The target, a STAS domain-containing protein from Actinocrinis, posed a problem of mixed chemistry. Its site combined nonpolar side chains, which favor burial, with acidic and basic groups, which are costly to remove from water unless given polar partners. A small helical binder had to accommodate both.

Target sequence: MPLDPPASADSGPFDCRVVRDDTAAAVLAACGEIDLSTRDRLLAALTSLFSDRRPLLLDLSQVTFIDCSALRVLQTVHRAHDRFAVVAPSPPVQRLLHLAGARVTVYEGPDAALRALATDRPP

Starting binder: SLKAFLDTLLRKIFGRFLQLSAEYIPRLGNPGPYIKKVKEAAKKYEEIFKELEGAETEEAQKKVHVKIAEFSDEVAKTIDEMKAELQ

This is the structural model for those sequences.
Amino acid sequence: MPLDPPASADSGPFDCRVVRDDTAAAVLAACGEIDLSTRDRLLAALTSLFSDRRPLLLDLSQVTFIDCSALRVLQTVHRAHDRFAVVAPSPPVQRLLHLAGARVTVYEGPDAALRALATDRPP
Amino acid sequence: SLKAFLDTLLRKIFGRFLQLSAEYIPRLGNPGPYIKKVKEAAKKYEEIFKELEGAETEEAQKKVHVKIAEFSDEVAKTIDEMKAELQ
Repeated sequence: MPLDPPASADSGPFDCRVVRDDTAAAVLAACGEIDLSTRDRLLAALTSLFSDRRPLLLDLSQVTFIDCSALRVLQTVHRAHDRFAVVAPSPPVQRLLHLAGARVTVYEGPDAALRALATDRPP
Repeated sequence: SLKAFLDTLLRKIFGRFLQLSAEYIPRLGNPGPYIKKVKEAAKKYEEIFKELEGAETEEAQKKVHVKIAEFSDEVAKTIDEMKAELQ
């Protein structure tokens, strides 16, 4: 017998998944709420994808809530990885980023991010 | 509105802090200092909440946001300390 129905039909529980991990890019997608209880899982997942040889993108389109502690994680990753960007932030994420004046690179979607970050001109 | 956004933010930060504290404190060998920190955080929460209630301008509300961010940093540090002691 299940303990209860899903806690939130519109957000679901926190999760993050690697949706791309190749020579062109690493993309991690997160969903649900990122806060004091979930931020360390997000940081660990992002850290596991660090590489000098490709951009790292964090898709926040399915994130329904973010707090200041989660913002600190994004800033930590931004400082640690030259080609890190947030893509497609949901409205609540956009609002906190704007209010805090967060120094994190943001693109409207993964295609725009890849064009900006992955297209170094080879000699 | 900015005021409503900040109200939700403050309440969720404190609520999650209380939830995690209630989970961790019974498992600590020396809970006293952390019980004290929870009481101090509750007092700080009430002070910030009252300031937010009185913040009628966007400028005042942005100042309250700074205090919410500082409060978030303080409670996050307390949670990290408790997690480290549970190892």

All structures and outcomes described here were computed from models of the interface, not measured.

In the starting model, the binder's first helix ran from the target's Leu96 and Leu99, past Phe65 and Asp67, to the loop bearing Asp35 and Leu36. Its third helix supplied mostly polar contacts. Every substitution was made in the binder and compared with the working design, the best obtained up to that point.

## Variant 1: positions 13 and 16

With phenylalanine in place of Ile13 and glutamine in place of Arg16, predicted binding was much weaker. Ile13 had rested against the target's Asp67, while Arg16 had touched Leu36 and formed a salt bridge with Asp35. The binder shifted to another pose, where neither new residue kept a steady contact. Added bulk, lost charge or both may have been responsible.

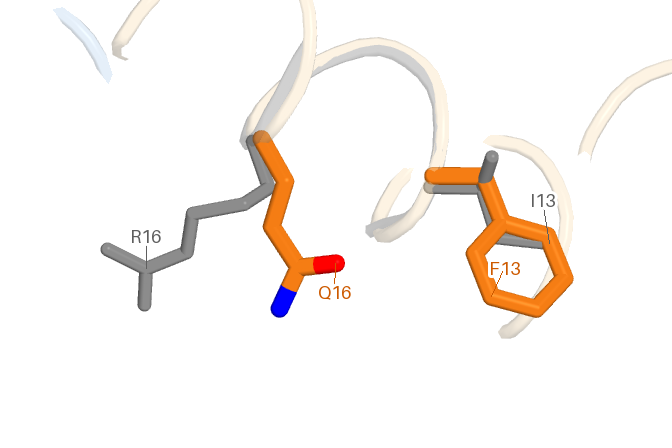
Phenylalanine in place of Ile13 and glutamine in place of Arg16, with the old binder overlaid on the new pose; old side chains are gray, new ones orange and target residues blue, though none is near enough to appear here. Here and below, any dashes link polar atoms that lie close in one sampled model; only those that persist from model to model count as bonds in the text.

## Variant 2: positions 5 and 9

Glutamate in place of Phe5, with asparagine in place of Leu9, greatly underperformed in silico. Phe5 had covered the target's Arg95, Leu96 and Leu99, and Leu9 its Phe65 and Asp67. No reliable pose emerged, plausibly because polar side chains shielded this largely nonpolar surface poorly.

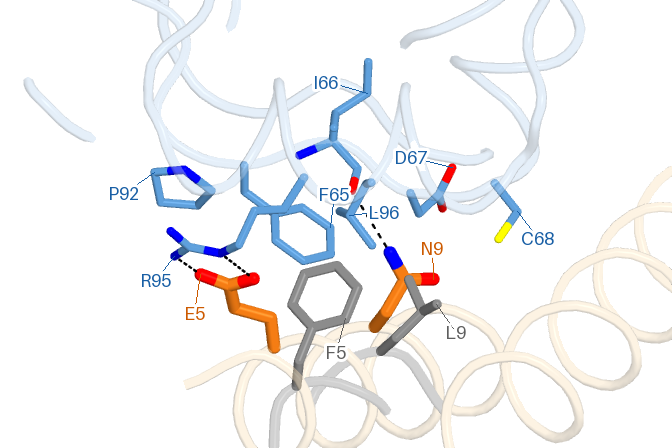
Glutamate in place of Phe5 and asparagine in place of Leu9, near the target's Phe65, Asp67, Arg95 and Leu96.

## Variant 3: position 16

Lysine in place of Arg16 left predicted binding essentially unchanged, and arginine was retained. Lysine lay against the target's Asp35 and Ser37, without arginine's salt bridge or Leu36 contact. A flexible, positive side chain near the acidic loop apparently sufficed.

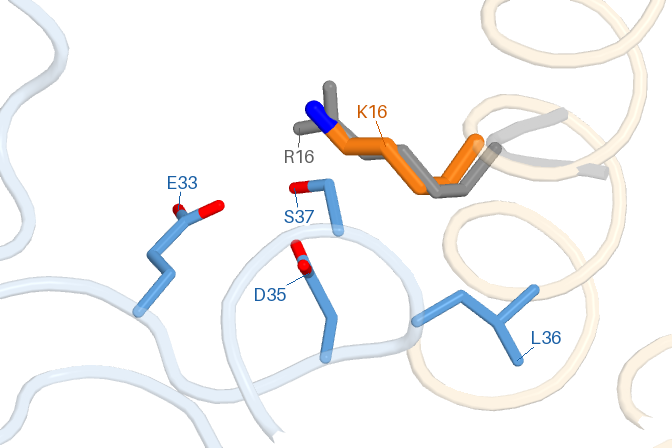
Lysine in place of Arg16, beside the target's Glu33, Asp35, Leu36 and Ser37.

## Variant 4: position 20

Tyrosine in place of Leu20 was predicted to weaken binding severely. Leucine had fitted against the target's Leu36 and Ser37, whereas the variant could not be placed with confidence. The longer, rigid ring may have crowded this loop.

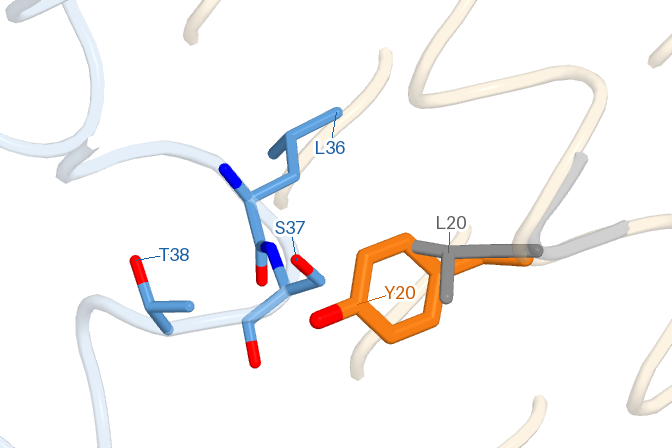
Tyrosine in place of Leu20, overlaid on the earlier pose near the target's Leu36, Ser37 and Thr38.

## Variant 5: positions 6 and 75

Predicted binding fell sharply with glutamate in place of Leu6 and isoleucine in place of Val75. The original residues had only grazed the target, at Leu99 and Leu36 respectively, yet the pose became uncertain. Such marginal contacts did not explain the loss.

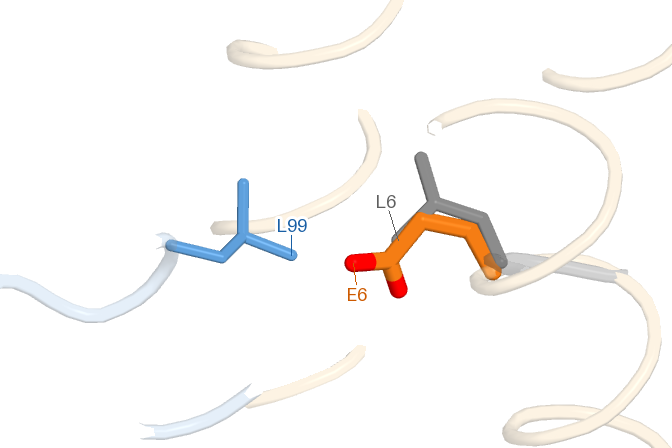
Glutamate in place of Leu6, overlaid on the earlier pose beside the target's Leu99.

## Variant 6: position 6

Tryptophan in place of Leu6 underperformed by a wide margin in silico. Leucine's light touch on the target's Leu99 gave way to no dependable binding arrangement. Nonpolar character alone was evidently insufficient, and the indole may have been too large.

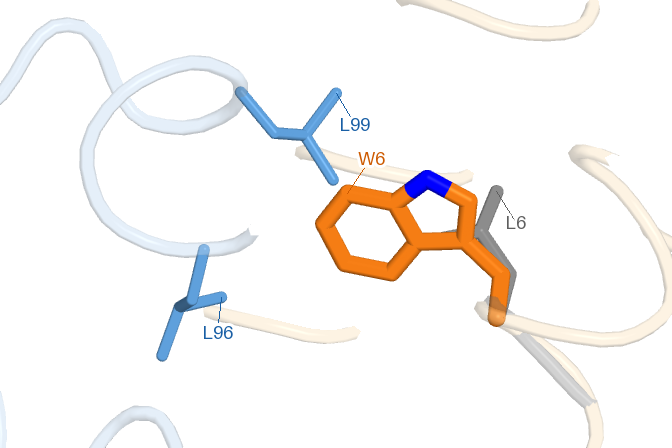
Tryptophan in place of Leu6, overlaid on the earlier pose near the target's Leu96 and Leu99.

## Variant 7: position 68

With tryptophan in place of Ile68, predicted binding was far weaker. This third-helix isoleucine had made no persistent target contact, so direct interactions did not account for the unresolved pose. The ring might have disturbed the binder's own packing or intruded into the interface.

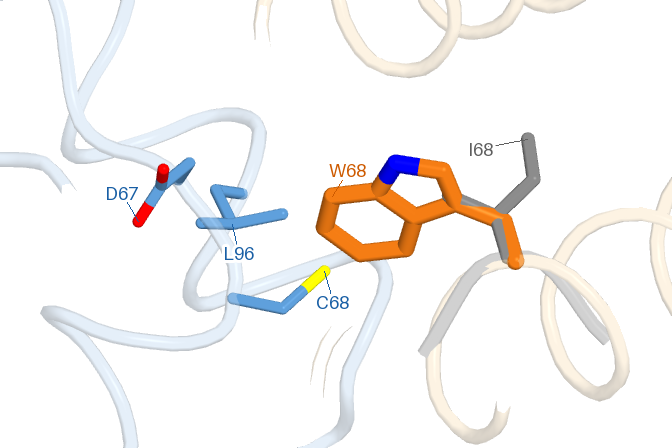
Tryptophan in place of Ile68, overlaid on the earlier pose near the target's Asp67, Cys68 and Leu96.

## Variant 8: position 16

Histidine in place of Arg16 was predicted to weaken binding greatly, and the model found no convincing pose. Shorter and mostly neutral, histidine was probably unable to complement the target's Asp35 as arginine or lysine had.

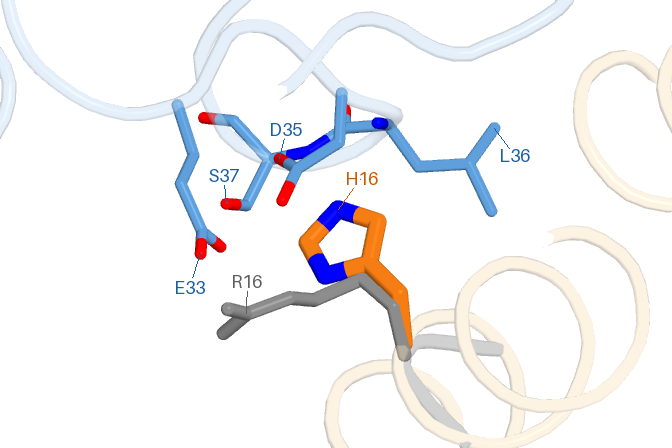
Histidine in place of Arg16, overlaid on the earlier pose by the target's Glu33, Asp35 and Leu36.

## Variant 9: position 16

The variant with tyrosine in place of Arg16 substantially underperformed in silico. Arginine's contacts with the target's Asp35 and Leu36 had no credible counterpart, since the pose was undetermined. A long side chain with hydrogen-bonding capacity seemed inadequate without positive charge and flexibility.

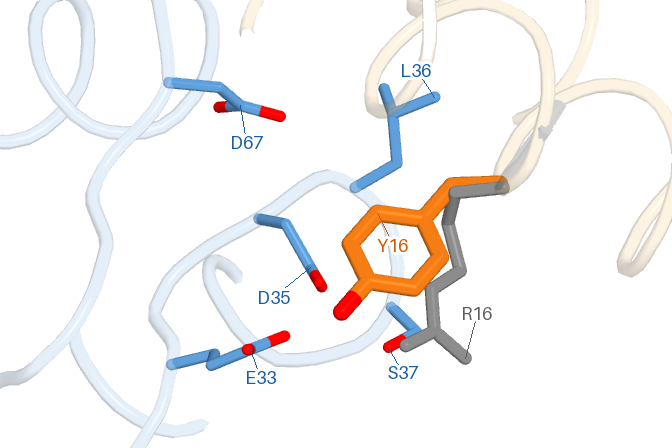
Tyrosine in place of Arg16, overlaid on the earlier pose by the target's Asp35, Leu36 and Asp67.

## Variant 10: position 6

Alanine in place of Leu6 made predicted binding much weaker. Although leucine had scarcely reached the target's Leu99, shortening it left the binder's placement unreliable. With smaller and larger replacements both unfavorable, Leu6 may have served as a closely fitted support for the binding helices.

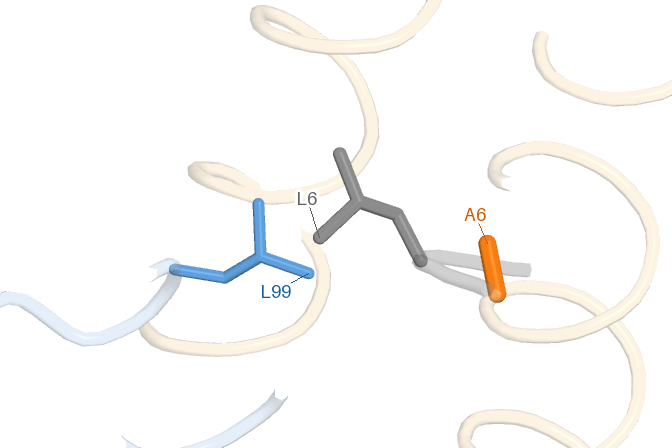
Alanine in place of Leu6, beside the target's Leu99.

## Variant 11: positions 17 and 69

Tryptophan in place of Phe17, with tyrosine in place of Ala69, was predicted to weaken binding drastically. Both rings at position 17 merely brushed the target's Leu36. Tyrosine engaged the target's Cys68, Leu71 and Ala100, where alanine had only skimmed Cys68. The broader contact did not explain the decline, and either substitution could have introduced strain.

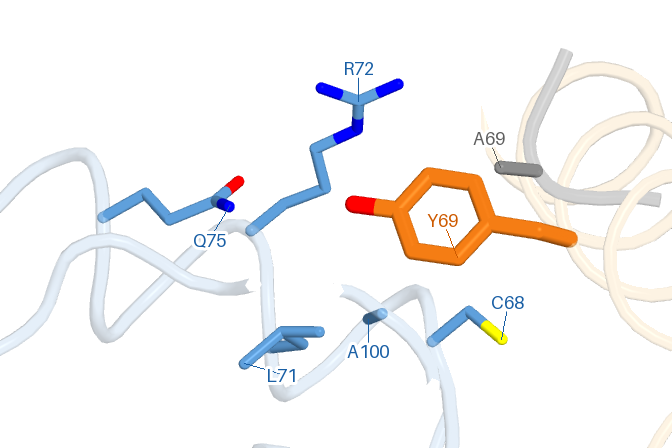
Tyrosine in place of Ala69, among the target's Cys68, Leu71, Arg72 and Ala100.

## Variant 12: positions 16 and 83

Predicted binding was far weaker with tyrosine in place of Arg16 and arginine in place of Lys83. The original residues had paired with the target's Asp35 and Asp40, respectively, and the variant lacked a trustworthy pose. Since tyrosine alone had been similarly damaging, little could be concluded about position 83.

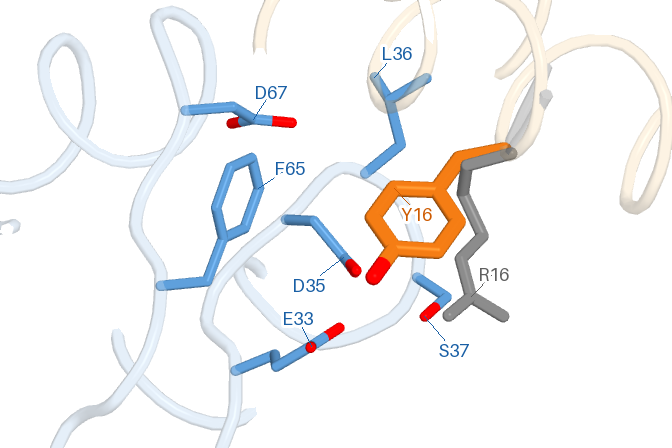
Tyrosine in place of Arg16, overlaid on the earlier pose near the target's Glu33, Asp35 and Leu36.

## Variant 13: positions 12 and 16

Combining tyrosine in place of Lys12 with histidine in place of Arg16 greatly underperformed in silico. Lys12 had formed a salt bridge with the target's Glu33 and leaned on its Phe65. Both positive charges facing the acidic loop were now gone, and no clear pose remained. Histidine alone had produced a comparable loss, so tyrosine's contribution was unknown.

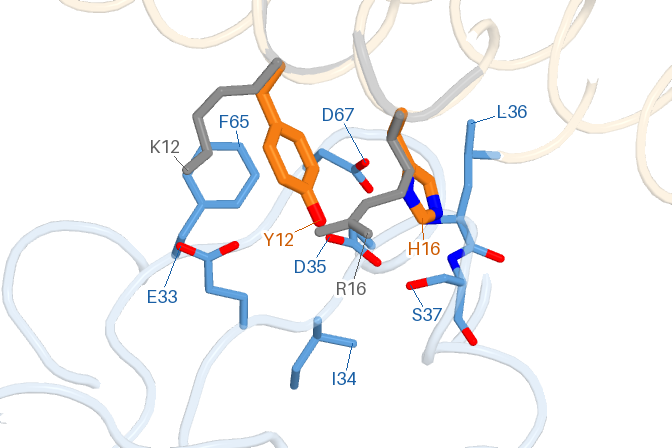
Tyrosine in place of Lys12 and histidine in place of Arg16, overlaid on the earlier pose near the target's Glu33, Asp35 and Phe65.

## Variant 14: positions 12 and 69

Glutamate in place of Lys12 and leucine in place of Ala69 together made predicted binding much weaker, leaving the pose in doubt. Reversing the charge opposite the target's Glu33 could have turned attraction into repulsion. Added bulk near the target's Cys68 might also have contributed.

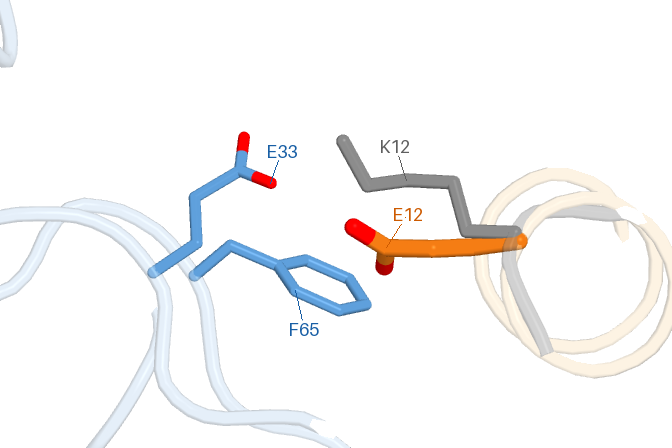
Glutamate in place of Lys12, overlaid on the earlier pose by the target's Glu33 and Phe65.

## Variant 15: positions 65 and 69

With threonine in place of His65 and glutamate in place of Ala69, predicted binding was stronger, and this variant became the working design. Threonine preserved histidine's contact with the target's Leu99. Glutamate rested against the target's Ala100, whereas alanine had just reached Cys68. Better packing, or negative charge near the target's Arg72, may have helped, but neither substitution was tested alone.

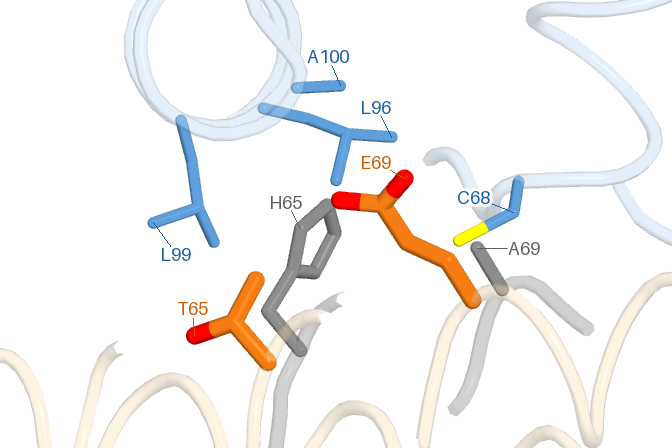
Threonine in place of His65 and glutamate in place of Ala69, near the target's Cys68, Leu96, Leu99 and Ala100.

## Variant 16: position 16

In this background, lysine in place of Arg16 performed about equally in silico and was not carried forward. Arginine had formed salt bridges with the target's Glu33 and Asp35, while lysine simply lay along Asp35, Leu36 and Ser37. A backbone hydrogen bond between the binder's Ser1 and the target's Arg95 also disappeared. Positive charge again seemed more important than exact pairing.

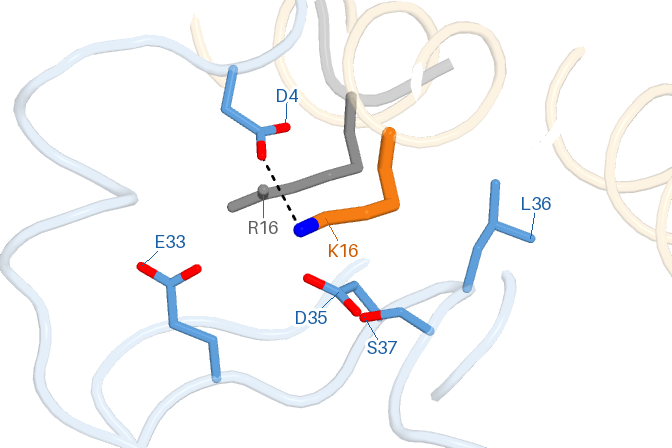
Lysine in place of Arg16, beside the target's Glu33, Asp35, Leu36 and Ser37.

## Variant 17: position 65

Phenylalanine in place of Thr65 was predicted to strengthen binding and was adopted. Threonine had contacted only the target's Leu99, but the ring also reached Cys68, Leu96 and Ala100. It probably buried a nonpolar patch that the smaller, more polar threonine had left partly uncovered.

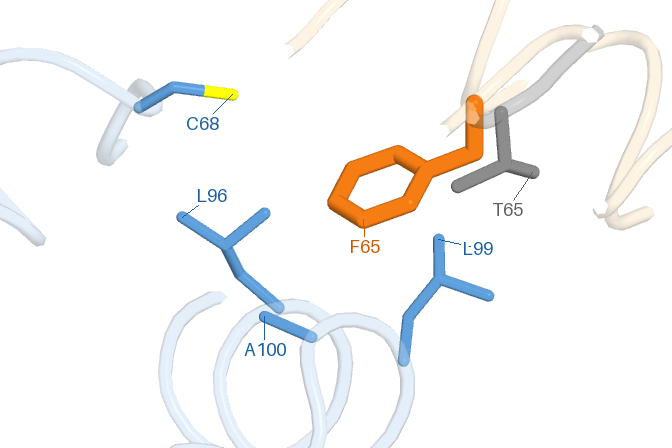
Phenylalanine in place of Thr65, against the target's Cys68, Leu96, Leu99 and Ala100.

## The resulting design

Variant 17 was the best overall, carrying phenylalanine in place of His65 and glutamate in place of Ala69. Its predicted binding was much stronger than that of the starting design, and its interface was modelled with confidence. In this complex, the binder's Glu69 formed a salt bridge with the target's Arg72.

Final binder: SLKAFLDTLLRKIFGRFLQLSAEYIPRLGNPGPYIKKVKEAAKKYEEIFKELEGAETEEAQKKVFVKIEEFSDEVAKTIDEMKAELQ

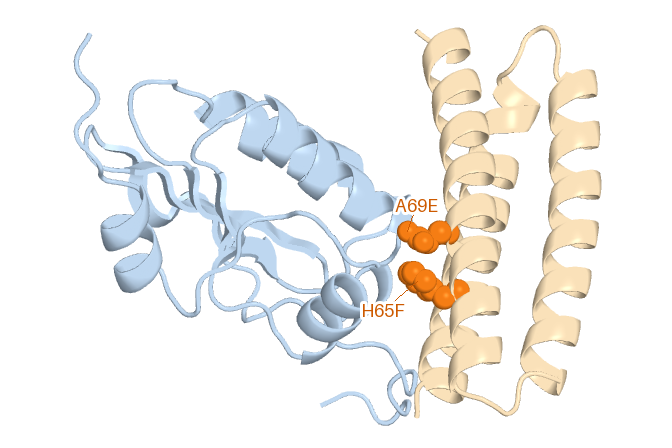
The final complex, with the target in pale blue, the binder in pale orange and the side chains that differ from the start as orange spheres.

The predictions favored nonpolar coverage of the target's Leu96 and Leu99, supplied by the binder's Leu2, Phe5 and Phe65. Along the first helix, aliphatic Leu9, Ile13 and Leu20 fitted the target's Phe65, Asp67 and Leu36, respectively. Opposite the target's Glu33 and Asp35, the models preferred flexible positive side chains: arginine or lysine at position 16 and, less certainly, lysine at 12.

On the third helix, the binder's Glu69 and Asp73 paired with the target's Arg72, Asp80 with Arg39, and Lys83 with Asp40, although Asp80 also lay near the like-charged Asp40. The binder's Ser72 hydrogen-bonded to the backbone of the target's Ser69. None of these polar contacts was tested in isolation.

The predictions argued against replacing the binder's Leu6, making positions 5 and 9 polar together, or placing rings at 16, 20 or 68. They favored aromatic bulk where it could cover nonpolar target surface, as at binder position 65, with charges matched around that patch.